The target is 3-oxoacyl-[acyl-carrier-protein] reductase from Moniliophthora roreri, possibly a single domain of it: MSESGIALVTGAGQGIGRAIAIQLARDGFDVALNDIPLNSDKLNAVCEEVKSIGRKSAMFLGDVSAEEDVKAMVEGVVKEWGELNVMVANAGIAKYAPITESTPPTLPLFYLPRR
The starting design is an antibody Fv with a heavy chain (HC) and a light chain (LC), each numbered sequentially: VH: DVQLQESGPSLVKPSQTLSLTCSVTGDSITGHLWSWIRKFPGNRLEYMGYVLNKKRKYYNPSLKSRISITRDTSKNQYYLDLNSVTTEDTATYYCANLNNDYWGQGTLVTVSA VL: DIVLTQSPATLSVTPGNSVSLSCRASQSVDSYLHWYQQKSHESPRLLIKYSDRLASGIPSRFRGRGRGTRFRLSINSVETEDFGMYFCQQVDSDPKTFGGGTKLEIK

Computed backbone of the complex, before any changes:
Amino acid sequence: MSESGIALVTGAGQGIGRAIAIQLARDGFDVALNDIPLNSDKLNAVCEEVKSIGRKSAMFLGDVSAEEDVKAMVEGVVKEWGELNVMVANAGIAKYAPITESTPPTLPLFYLPRR
Amino acid sequence: DVQLQESGPSLVKPSQTLSLTCSVTGDSITGHLWSWIRKFPGNRLEYMGYVLNKKRKYYNPSLKSRISITRDTSKNQYYLDLNSVTTEDTATYYCANLNNDYWGQGTLVTVSA
Amino acid sequence: DIVLTQSPATLSVTPGNSVSLSCRASQSVDSYLHWYQQKSHESPRLLIKYSDRLASGIPSRFRGRGRGTRFRLSINSVETEDFGMYFCQQVDSDPKTFGGGTKLEIK
Repeated sequence: MSESGIALVTGAGQGIGRAIAIQLARDGFDVALNDIPLNSDKLNAVCEEVKSIGRKSAMFLGDVSAEEDVKAMVEGVVKEWGELNVMVANAGIAKYAPITESTPPTLPLFYLPRR
Repeated sequence: DVQLQESGPSLVKPSQTLSLTCSVTGDSITGHLWSWIRKFPGNRLEYMGYVLNKKRKYYNPSLKSRISITRDTSKNQYYLDLNSVTTEDTATYYCANLNNDYWGQGTLVTVSA
Repeated sequence: DIVLTQSPATLSVTPGNSVSLSCRASQSVDSYLHWYQQKSHESPRLLIKYSDRLASGIPSRFRGRGRGTRFRLSINSVETEDFGMYFCQQVDSDPKTFGGGTKLEIK
């Protein structure tokens, strides 16, 4: 039961991105998780942590430095979950992206510097 | 519900290319990492690499000039090609989705003159 | 490549007794270590994920622990279906690597 909405966290497999993903799950978000394929095992560990908190989660592997990967990732989240309410750009690329498909009331987009 | 099955030749001659197919049923291969692992005589396991899509692949450096892993989403299959094989490539080959613990049954490939 | 050294190579046990298997990594893999069981003529079967998380469908008599370079798999009250090979695998760094295995056999 996602009362807070759908969040996507990039660079979520470790460090600050992981911490943000876990906190969003505790705040009631279902959390889509992104990292590069080399980090898929670490990202999967976070995915399991979000699920153990009682929220839905799924992995969307891709490189945020590649525009095509970012488009596919956002489209995939919206296709699979119907909407995207919050995007945390933890992987060091700050983008302003209107959420145009199945968009609920707009939540602010947040970005963090890549660490 | 998800099943993986390896297919291909059981005997390959030295210097030839070993080609295997993994057929996946019960889910789409899109969006997941699909791996090849082999087990040598004597129980040594080696991770060979994965494919996510045309741009995103990983090959174990021990194999990098000889290995290719590709996929065909219309057939829901992915493939292993290992070039220039020697008798040291004799092993049981597994296809797998490691994050979900899906493994094929394994196929023994013997490299012999 | 991260080398995983498993010990002992062979462990003989009477069903009903408990055992512990060791896996040592050549450098820290944090908690990114898995344990697999493989019986003759079968594919590997995941037992423990990320050092201490029990995989789905695995009996609670299996227990993992460790972090960094030293890991253990415990089996409380070994049952006859538990005999076979056990492998650790690190997934901290590519290439992923496996240990050489421990054979668990009936005493």
All structures and binding effects described here are computed predictions, not laboratory measurements.

## Trial 1: HC L52V and HC N99Y

The starting design is the first incumbent. Its HC L52, in CDR-H2, packs against target L61, and its HC N99, in CDR-H3, packs against target N44. The mutations shorten the first side chain and put a large aromatic ring at the second position. Together they are predicted to impair binding, and the incumbent stays. V52 now meets target P37 instead of L61, while Y99 touches N44 and M59. HC L33 also loses target S40. The smaller V52 may simply fill the space near L61 less well, though the pair cannot be separated.

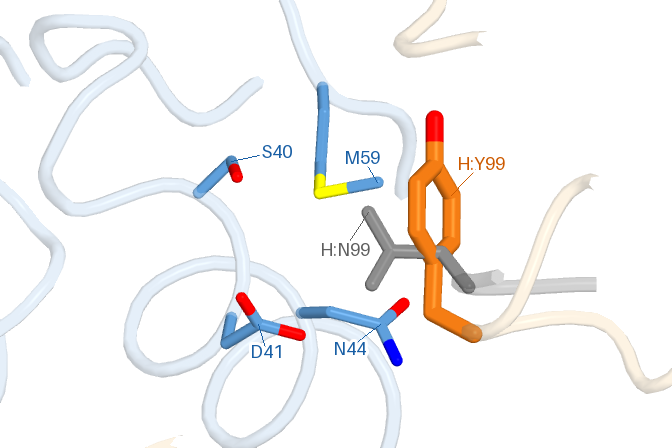
HC N99Y beside target S40, D41, N44 and M59, with the old side chain in gray, the new one in orange and the target residues in blue. Dashes in these pictures mark polar contacts in a single prediction; the discussion ignores those that don't recur across predictions.

## Trial 2: HC L52I and LC R53K

HC L52 packs against target L61. LC R53, in CDR-L2, hydrogen-bonds to the backbone of target A45 and forms salt bridges with E48 and E49. The modelled interface deteriorates strongly, so neither mutation is kept. I52 still reaches L61 and adds P37, but K53 holds no lasting contact, and HC L33 loses both S40 and L61. Lysine keeps the positive charge but has fewer hydrogen-bonding groups than arginine, which may explain part of the loss.

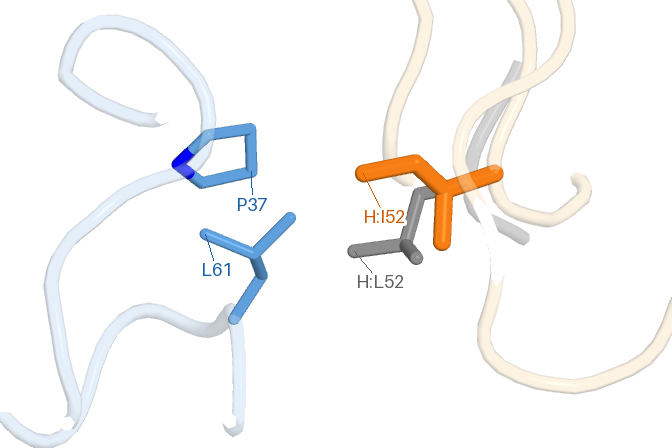
HC L52I beside target P37 and L61.

## Trial 3: LC Y50F and LC R53H

LC Y50, in CDR-L2, hydrogen-bonds to the backbone of target D41 and A45 and to N44, and it packs on D41 and A45. LC R53 makes the A45 bond and the bridges to E48 and E49. The predicted effect of changing both is negative, and the incumbent is retained. F50 still packs on N44, A45 and E48 but, without a hydroxyl, cannot hydrogen-bond through its side chain. H53 only grazes E48. The likely cost is lost polar contact, with the share of each mutation unknown.

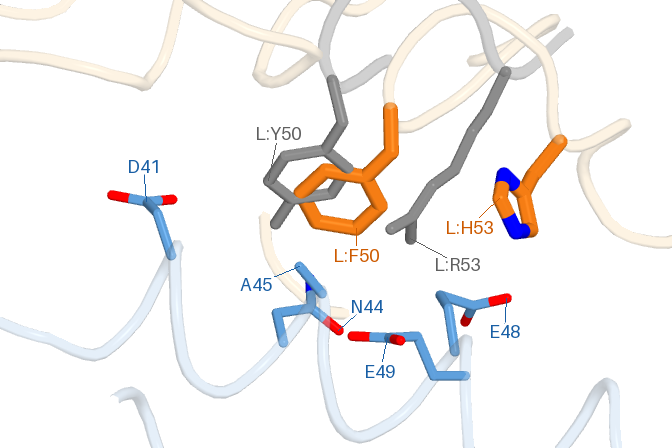
LC Y50F and R53H beside target D41, N44, A45, E48 and E49.

## Trial 4: LC Y32K and LC D92L

LC Y32, in CDR-L1, packs on target K42. LC D92, in CDR-L3, forms a salt bridge with K42 and also a hydrogen bond to it through its own backbone. Replacing them with lysine and leucine is expected to reduce affinity greatly, and the incumbent stands. The model gives no trustworthy placement for this variant, so its contacts cannot be read. A plausible reason is charge: K32 would bring a second positive group towards K42, while L92 removes the negative one.

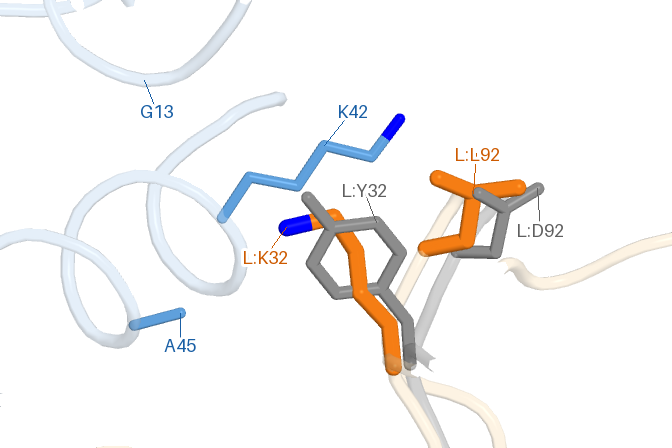
LC Y32K and D92L, laid onto the earlier design's pose, beside target G13, K42 and A45.

## Trial 5: LC Y32F and LC D92G

The same two positions change again, now to phenylalanine and glycine. In the incumbent, Y32 packs on target K42 and D92 both bridges and hydrogen-bonds to it. This pair is predicted to be deleterious and is not carried forward. F32 keeps the packing on K42, whereas G92 has no lasting contact. LC R53 also loses its bond to the A45 backbone and its bridge to E48. Since the aromatic contact survives, the missing negative charge at 92 is the likelier problem, though this remains an inference.

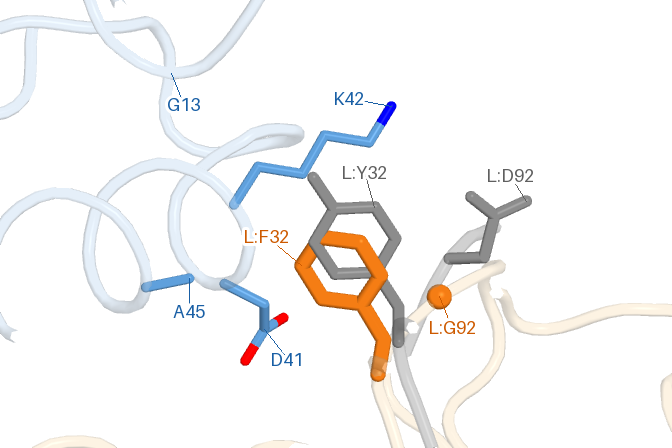
LC Y32F and D92G beside target G13, D41, K42 and A45.

## Trial 6: HC Y50I and LC V91Y

HC Y50, in CDR-H2, packs on target P37, and LC V91, in CDR-L3, packs on D41. One mutation removes an aromatic ring and the other adds one. The modelled interface deteriorates, leaving the incumbent in place. I50 touches P37 and L38, Y91 touches D41 and K42, and HC Y58 gains P37 and L38. Against this, HC L33 exchanges S40 for P37, R56 loses P37 and N99 loses N44. Contacts are both won and lost, so they do not clearly explain the result.

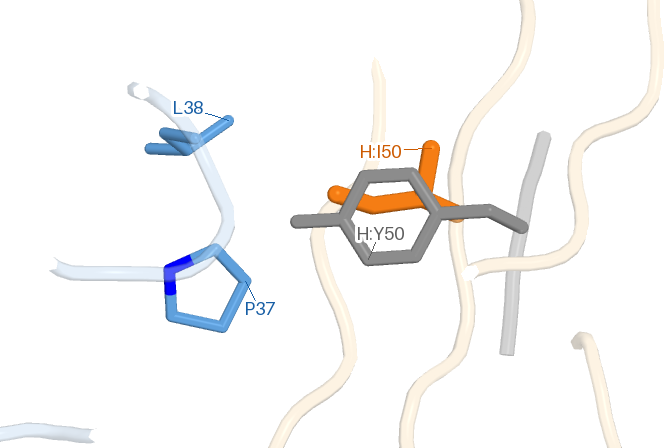
HC Y50I beside target P37 and L38.

## Trial 7: HC L33V and LC Y50H

HC L33, in CDR-H1, packs on target S40 and L61. LC Y50 provides the hydrogen bonds to D41, N44 and A45 described earlier. Shortening the first and turning the second into histidine is predicted to impair binding severely, and the incumbent remains. The variant has no reliable modelled placement, so no new contacts can be described. Histidine is polar but smaller than tyrosine and may not replace its combination of packing and hydrogen bonding; V33 may contribute too.

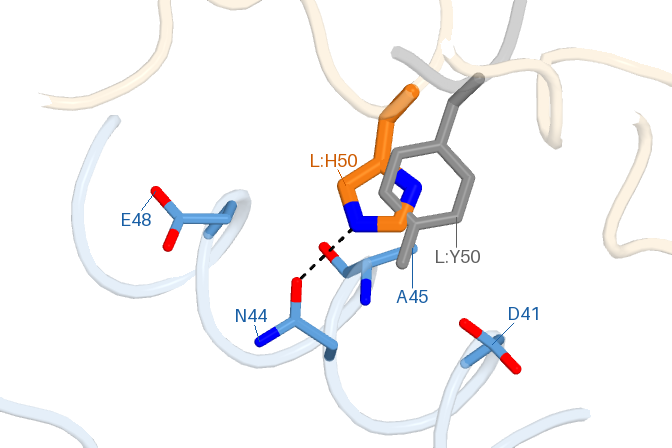
LC Y50H beside target D41, N44, A45 and E48.

## Trial 8: HC K55R and HC R56H

These neighbours sit in CDR-H2. K55 forms a salt bridge with target E68, while R56 packs on P37 and bridges to D69. The mutations exchange one basic residue for another and replace arginine with the smaller histidine. The pair is predicted to be beneficial, and both mutations enter the incumbent. R55 now bridges to D69, and H56 keeps P37 and hydrogen-bonds to D69. HC Y50 gains packing on L38 and a bond to its backbone, and L52 gains P37. A better shared fit around P37 and D69 is a reasonable inference, but neither mutation can be credited alone.

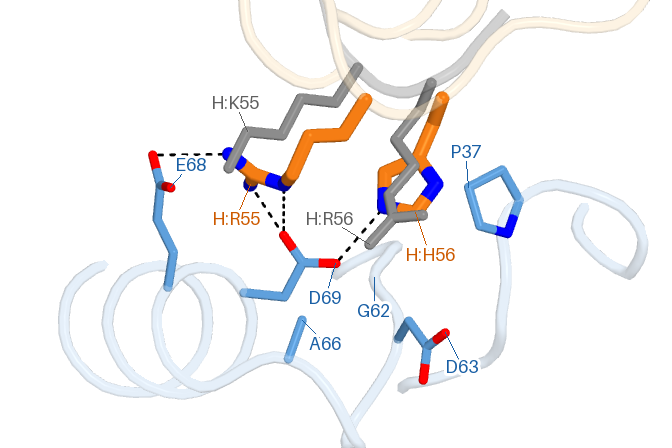
HC K55R and R56H beside target P37, G62, D63, A66, E68 and D69.

## Trial 9: HC Y50M and LC D92K

In the new incumbent, HC Y50 packs on target P37 and L38 and hydrogen-bonds to the L38 backbone. LC D92 still bridges to K42. Methionine and lysine at these positions are expected to reduce affinity, so the incumbent is unchanged. M50 keeps only P37, and K92 merely brushes K42. HC N99 shifts from N44 to M59, and the LC loses one contact each from Y50 and R53. Methionine cannot supply tyrosine's hydroxyl, and K92 places like charge near K42; either could contribute.

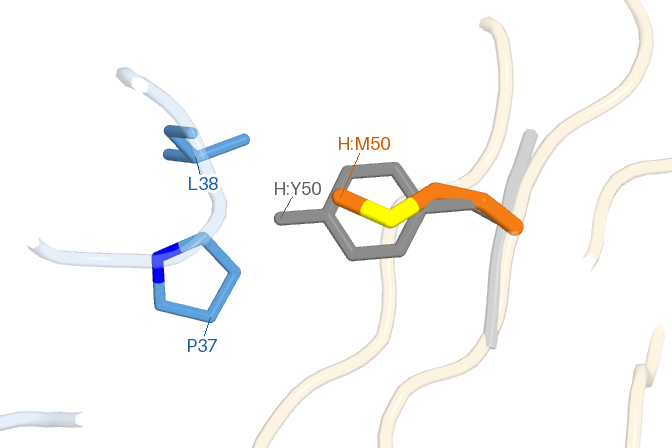
HC Y50M beside target P37 and L38.

## Trial 10: HC Y50G and LC V91E

HC Y50 has the same P37 and L38 contacts as before, and LC V91 packs on target D41. Here the first side chain is removed altogether and the second becomes acidic. The predicted effect is strongly negative, and both mutations are dropped. The model does not settle on a dependable pose. Glycine offers no side chain for P37 or L38, and E91 would put a negative charge near the negative D41, so both changes look unfavourable on simple chemistry.

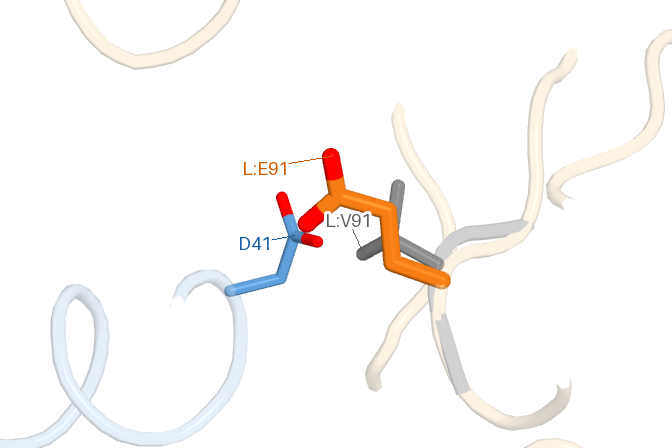
LC V91E, laid onto the earlier design's pose, beside target D41.

## Trial 11: HC R55F and LC R53K

HC R55 bridges to target D69. LC R53 bonds to the A45 backbone and bridges to E48. The trial replaces one arginine with an uncharged ring and the other with lysine. Binding is predicted to suffer, and the incumbent holds. Neither F55 nor K53 keeps a lasting target contact. F55 cannot form a salt bridge, and K53 again fails to reproduce what arginine does, so the loss of two charged anchors is the probable reason.

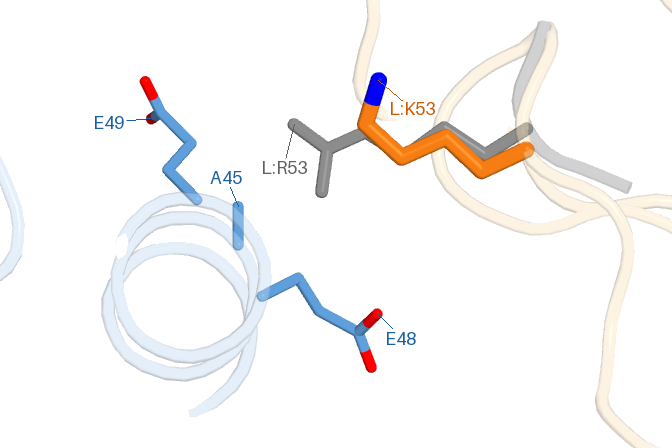
LC R53K beside target A45, E48 and E49.

## Trial 12: HC Y58N and LC Y50V

HC Y58, in CDR-H2, packs on target L38, and LC Y50 still hydrogen-bonds to D41, N44 and A45. Both tyrosines are replaced by smaller residues. The modelled interface deteriorates sharply, and the incumbent stays. N58 retains L38, but V50 keeps only packing on A45. HC Y50 loses its bond to the L38 backbone, HC N99 loses N44, and LC R53 loses E48. Valine cannot hydrogen-bond through its side chain, which probably matters more than the contact-preserving change at 58.

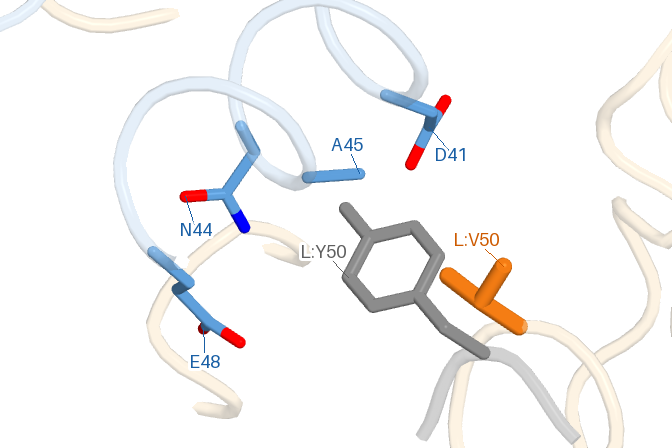
LC Y50V beside target D41, N44, A45 and E48.

## Trial 13: HC H56R and LC R53K

The first mutation restores the original arginine at HC 56, where H56 packs on target P37 and hydrogen-bonds to D69. The second again replaces LC R53, which contacts A45 and E48. This combination is predicted to be deleterious and is set aside. R56 regains its bridge to D69 and keeps P37, yet HC Y50 and Y58 both lose L38, while K53 scarcely meets E48. The weakened contact at LC 53 is a likely contributor, but the effect of H56R is not isolated.

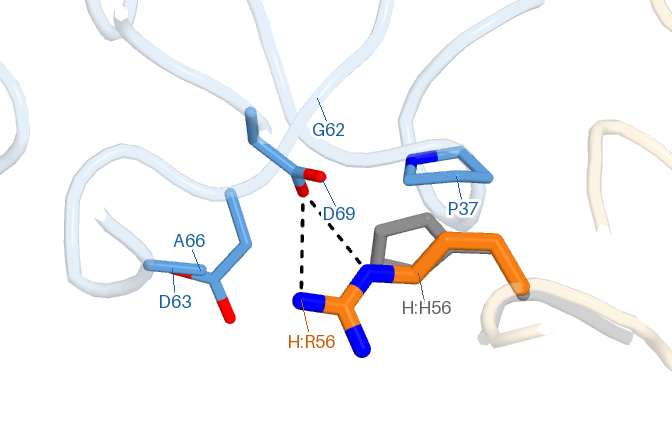
HC H56R beside target P37, G62, D63, A66 and D69.

## Trial 14: HC H32K and LC D94H

HC H32, in CDR-H1, has no lasting target contact, and LC D94, in CDR-L3, only skims L38. The mutations introduce a lysine and exchange an acidic residue for histidine. The pair is predicted to improve binding, and both mutations join the incumbent. K32 still has no lasting contact, whereas H94 packs on L38. Histidine's ring may suit this nonpolar neighbour better than a charged aspartate, although a contribution from K32 cannot be excluded.

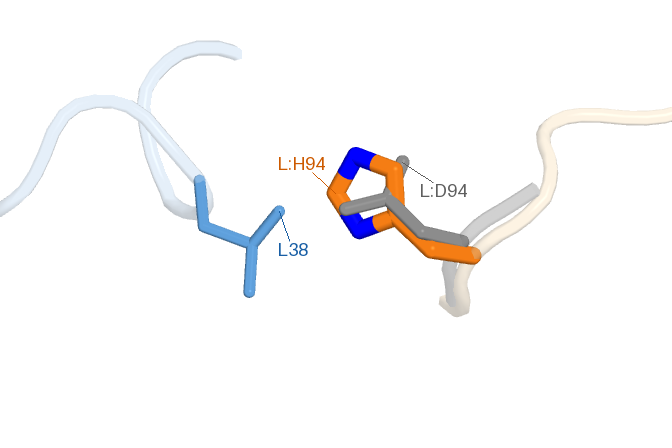
LC D94H beside target L38.

## Trial 15: HC L33I and HC H56Y

HC L33 packs on target L61, and H56 packs on P37 and hydrogen-bonds to D69. Isoleucine is a close match for leucine, and tyrosine is larger than histidine but also aromatic and polar. The predicted effect is neutral, so the incumbent is kept. I33 retains L61, and Y56 retains both P37 and D69. HC L52 gains L61, while R55 loses its packing on E68. Preserved contacts at both mutated positions fit the lack of change.

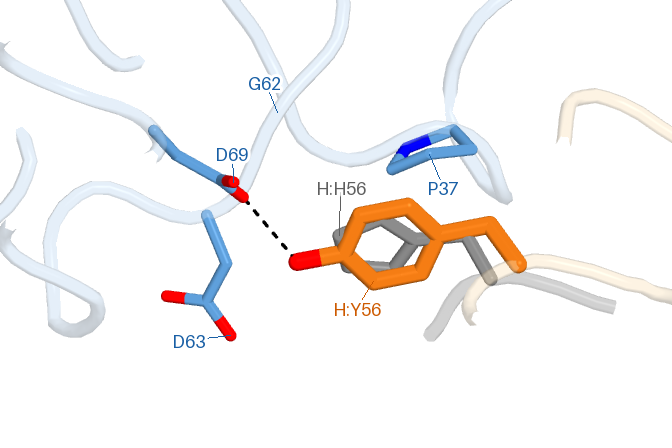
HC H56Y beside target P37, G62, D63 and D69.

## Trial 16: HC N99S and LC Y32R

HC N99 packs on target N44, and LC Y32 packs on K42. Serine shortens the first side chain, and arginine adds positive charge at the second. The pair is expected to reduce affinity, and the incumbent survives. S99 has only faint contact with N44 and M59. R32 still packs on K42, but with like charges close together. HC R55 also loses E68, and HC Y50 loses L38. Repulsion at K42 and the smaller S99 are both plausible causes.

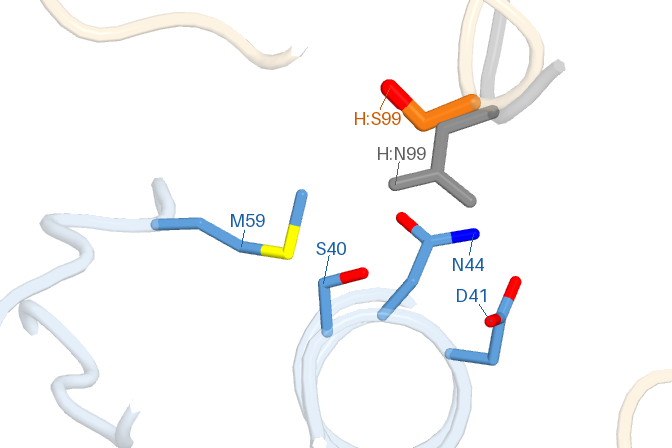
HC N99S beside target S40, D41, N44 and M59.

## Trial 17: HC L33I and HC L98G

HC L33 packs on target L61, while HC L98, in CDR-H3, has no lasting target contact. Isoleucine returns at 33, this time with glycine at 98. The result is predicted to be about level with the incumbent, which is not replaced. I33 touches P37 as well as L61, and G98 slightly brushes D41. HC L52 gains L61 and LC K96 gains packing on D41, while HC R55 loses packing on E68. A similar side chain at 33 and little direct role for 98 are consistent with this outcome.

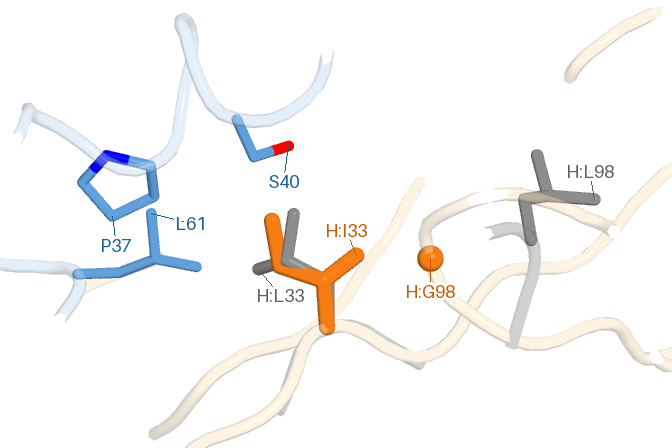
HC L33I and L98G beside target P37, S40 and L61.

## Trial 18: HC H56V and LC V91Y

HC H56 contacts target P37 and D69, and LC V91 packs on D41. The mutations put a nonpolar side chain at 56 and a larger aromatic one at 91. Together they are predicted to impair binding greatly, and neither is adopted. V56 keeps P37 but loses the D69 hydrogen bond. Y91 packs on D41 and K42. HC R55 loses E68, LC K49 loses packing on E48, and LC R53 comes near the like-charged R18. Valine's inability to hydrogen-bond with D69 is one likely cost, but Y91 may share the blame.

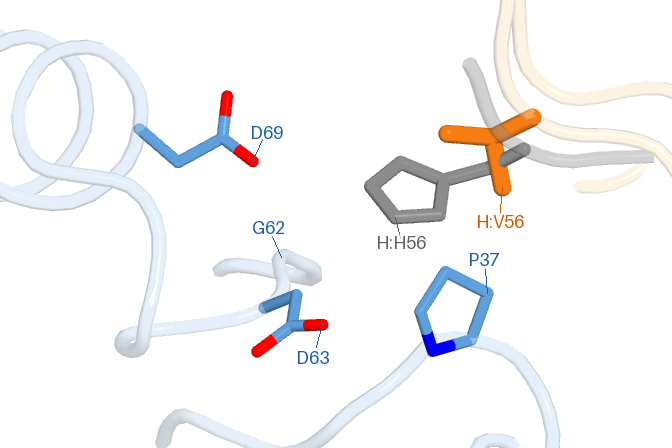
HC H56V beside target P37, G62, D63 and D69.

## The final design

The overall best is the incumbent from trial 14, carrying HC H32K, K55R and R56H and LC D94H. It is predicted to bind far better than the starting design: VH: DVQLQESGPSLVKPSQTLSLTCSVTGDSITGKLWSWIRKFPGNRLEYMGYVLNKRHKYYNPSLKSRISITRDTSKNQYYLDLNSVTTEDTATYYCANLNNDYWGQGTLVTVSA VL: DIVLTQSPATLSVTPGNSVSLSCRASQSVDSYLHWYQQKSHESPRLLIKYSDRLASGIPSRFRGRGRGTRFRLSINSVETEDFGMYFCQQVDSHPKTFGGGTKLEIK

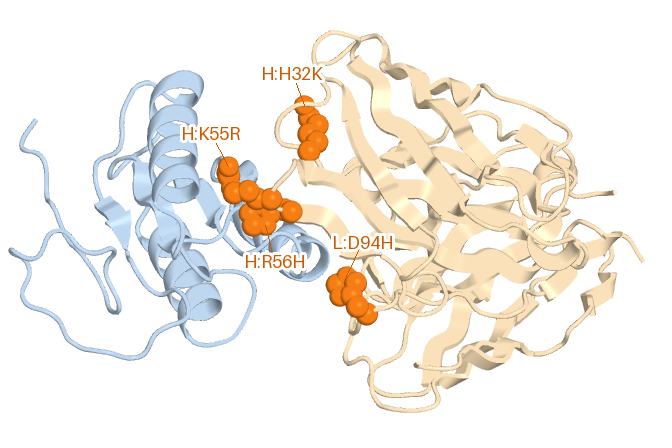
The whole final complex, with the target in pale blue, the binder in pale orange and the side chains that differ from the start as orange spheres.

## What this target wants from a binder

The predictions favor a binder that matches the target's charges while packing on its exposed nonpolar loop residues. On the LC, tyrosine at 50 is best kept: phenylalanine, histidine and valine all accompany losses, and the two with readable poses lose its hydrogen bonds. Arginine at 53 suits A45 and the acidic E48 and E49; lysine and histidine hold them poorly. Near K42, an acidic residue at 92 and an uncharged aromatic at 32 look suitable, and added positive charge is best avoided. Valine at 91 is preferred over tyrosine or glutamate, and histidine at 94 may help through L38.

On the HC, tyrosine at 50 serves P37 and L38 better than isoleucine, methionine or glycine. Arginine at 55 faces E68 and D69, while 56 favors an aromatic side chain that can also hydrogen-bond to D69, with histidine and tyrosine predicted to be similar. Leucine at 52 and asparagine at 99 are the safer choices, and 33 tolerates isoleucine. Most of these lessons come from paired mutations, so the weight of each position remains uncertain.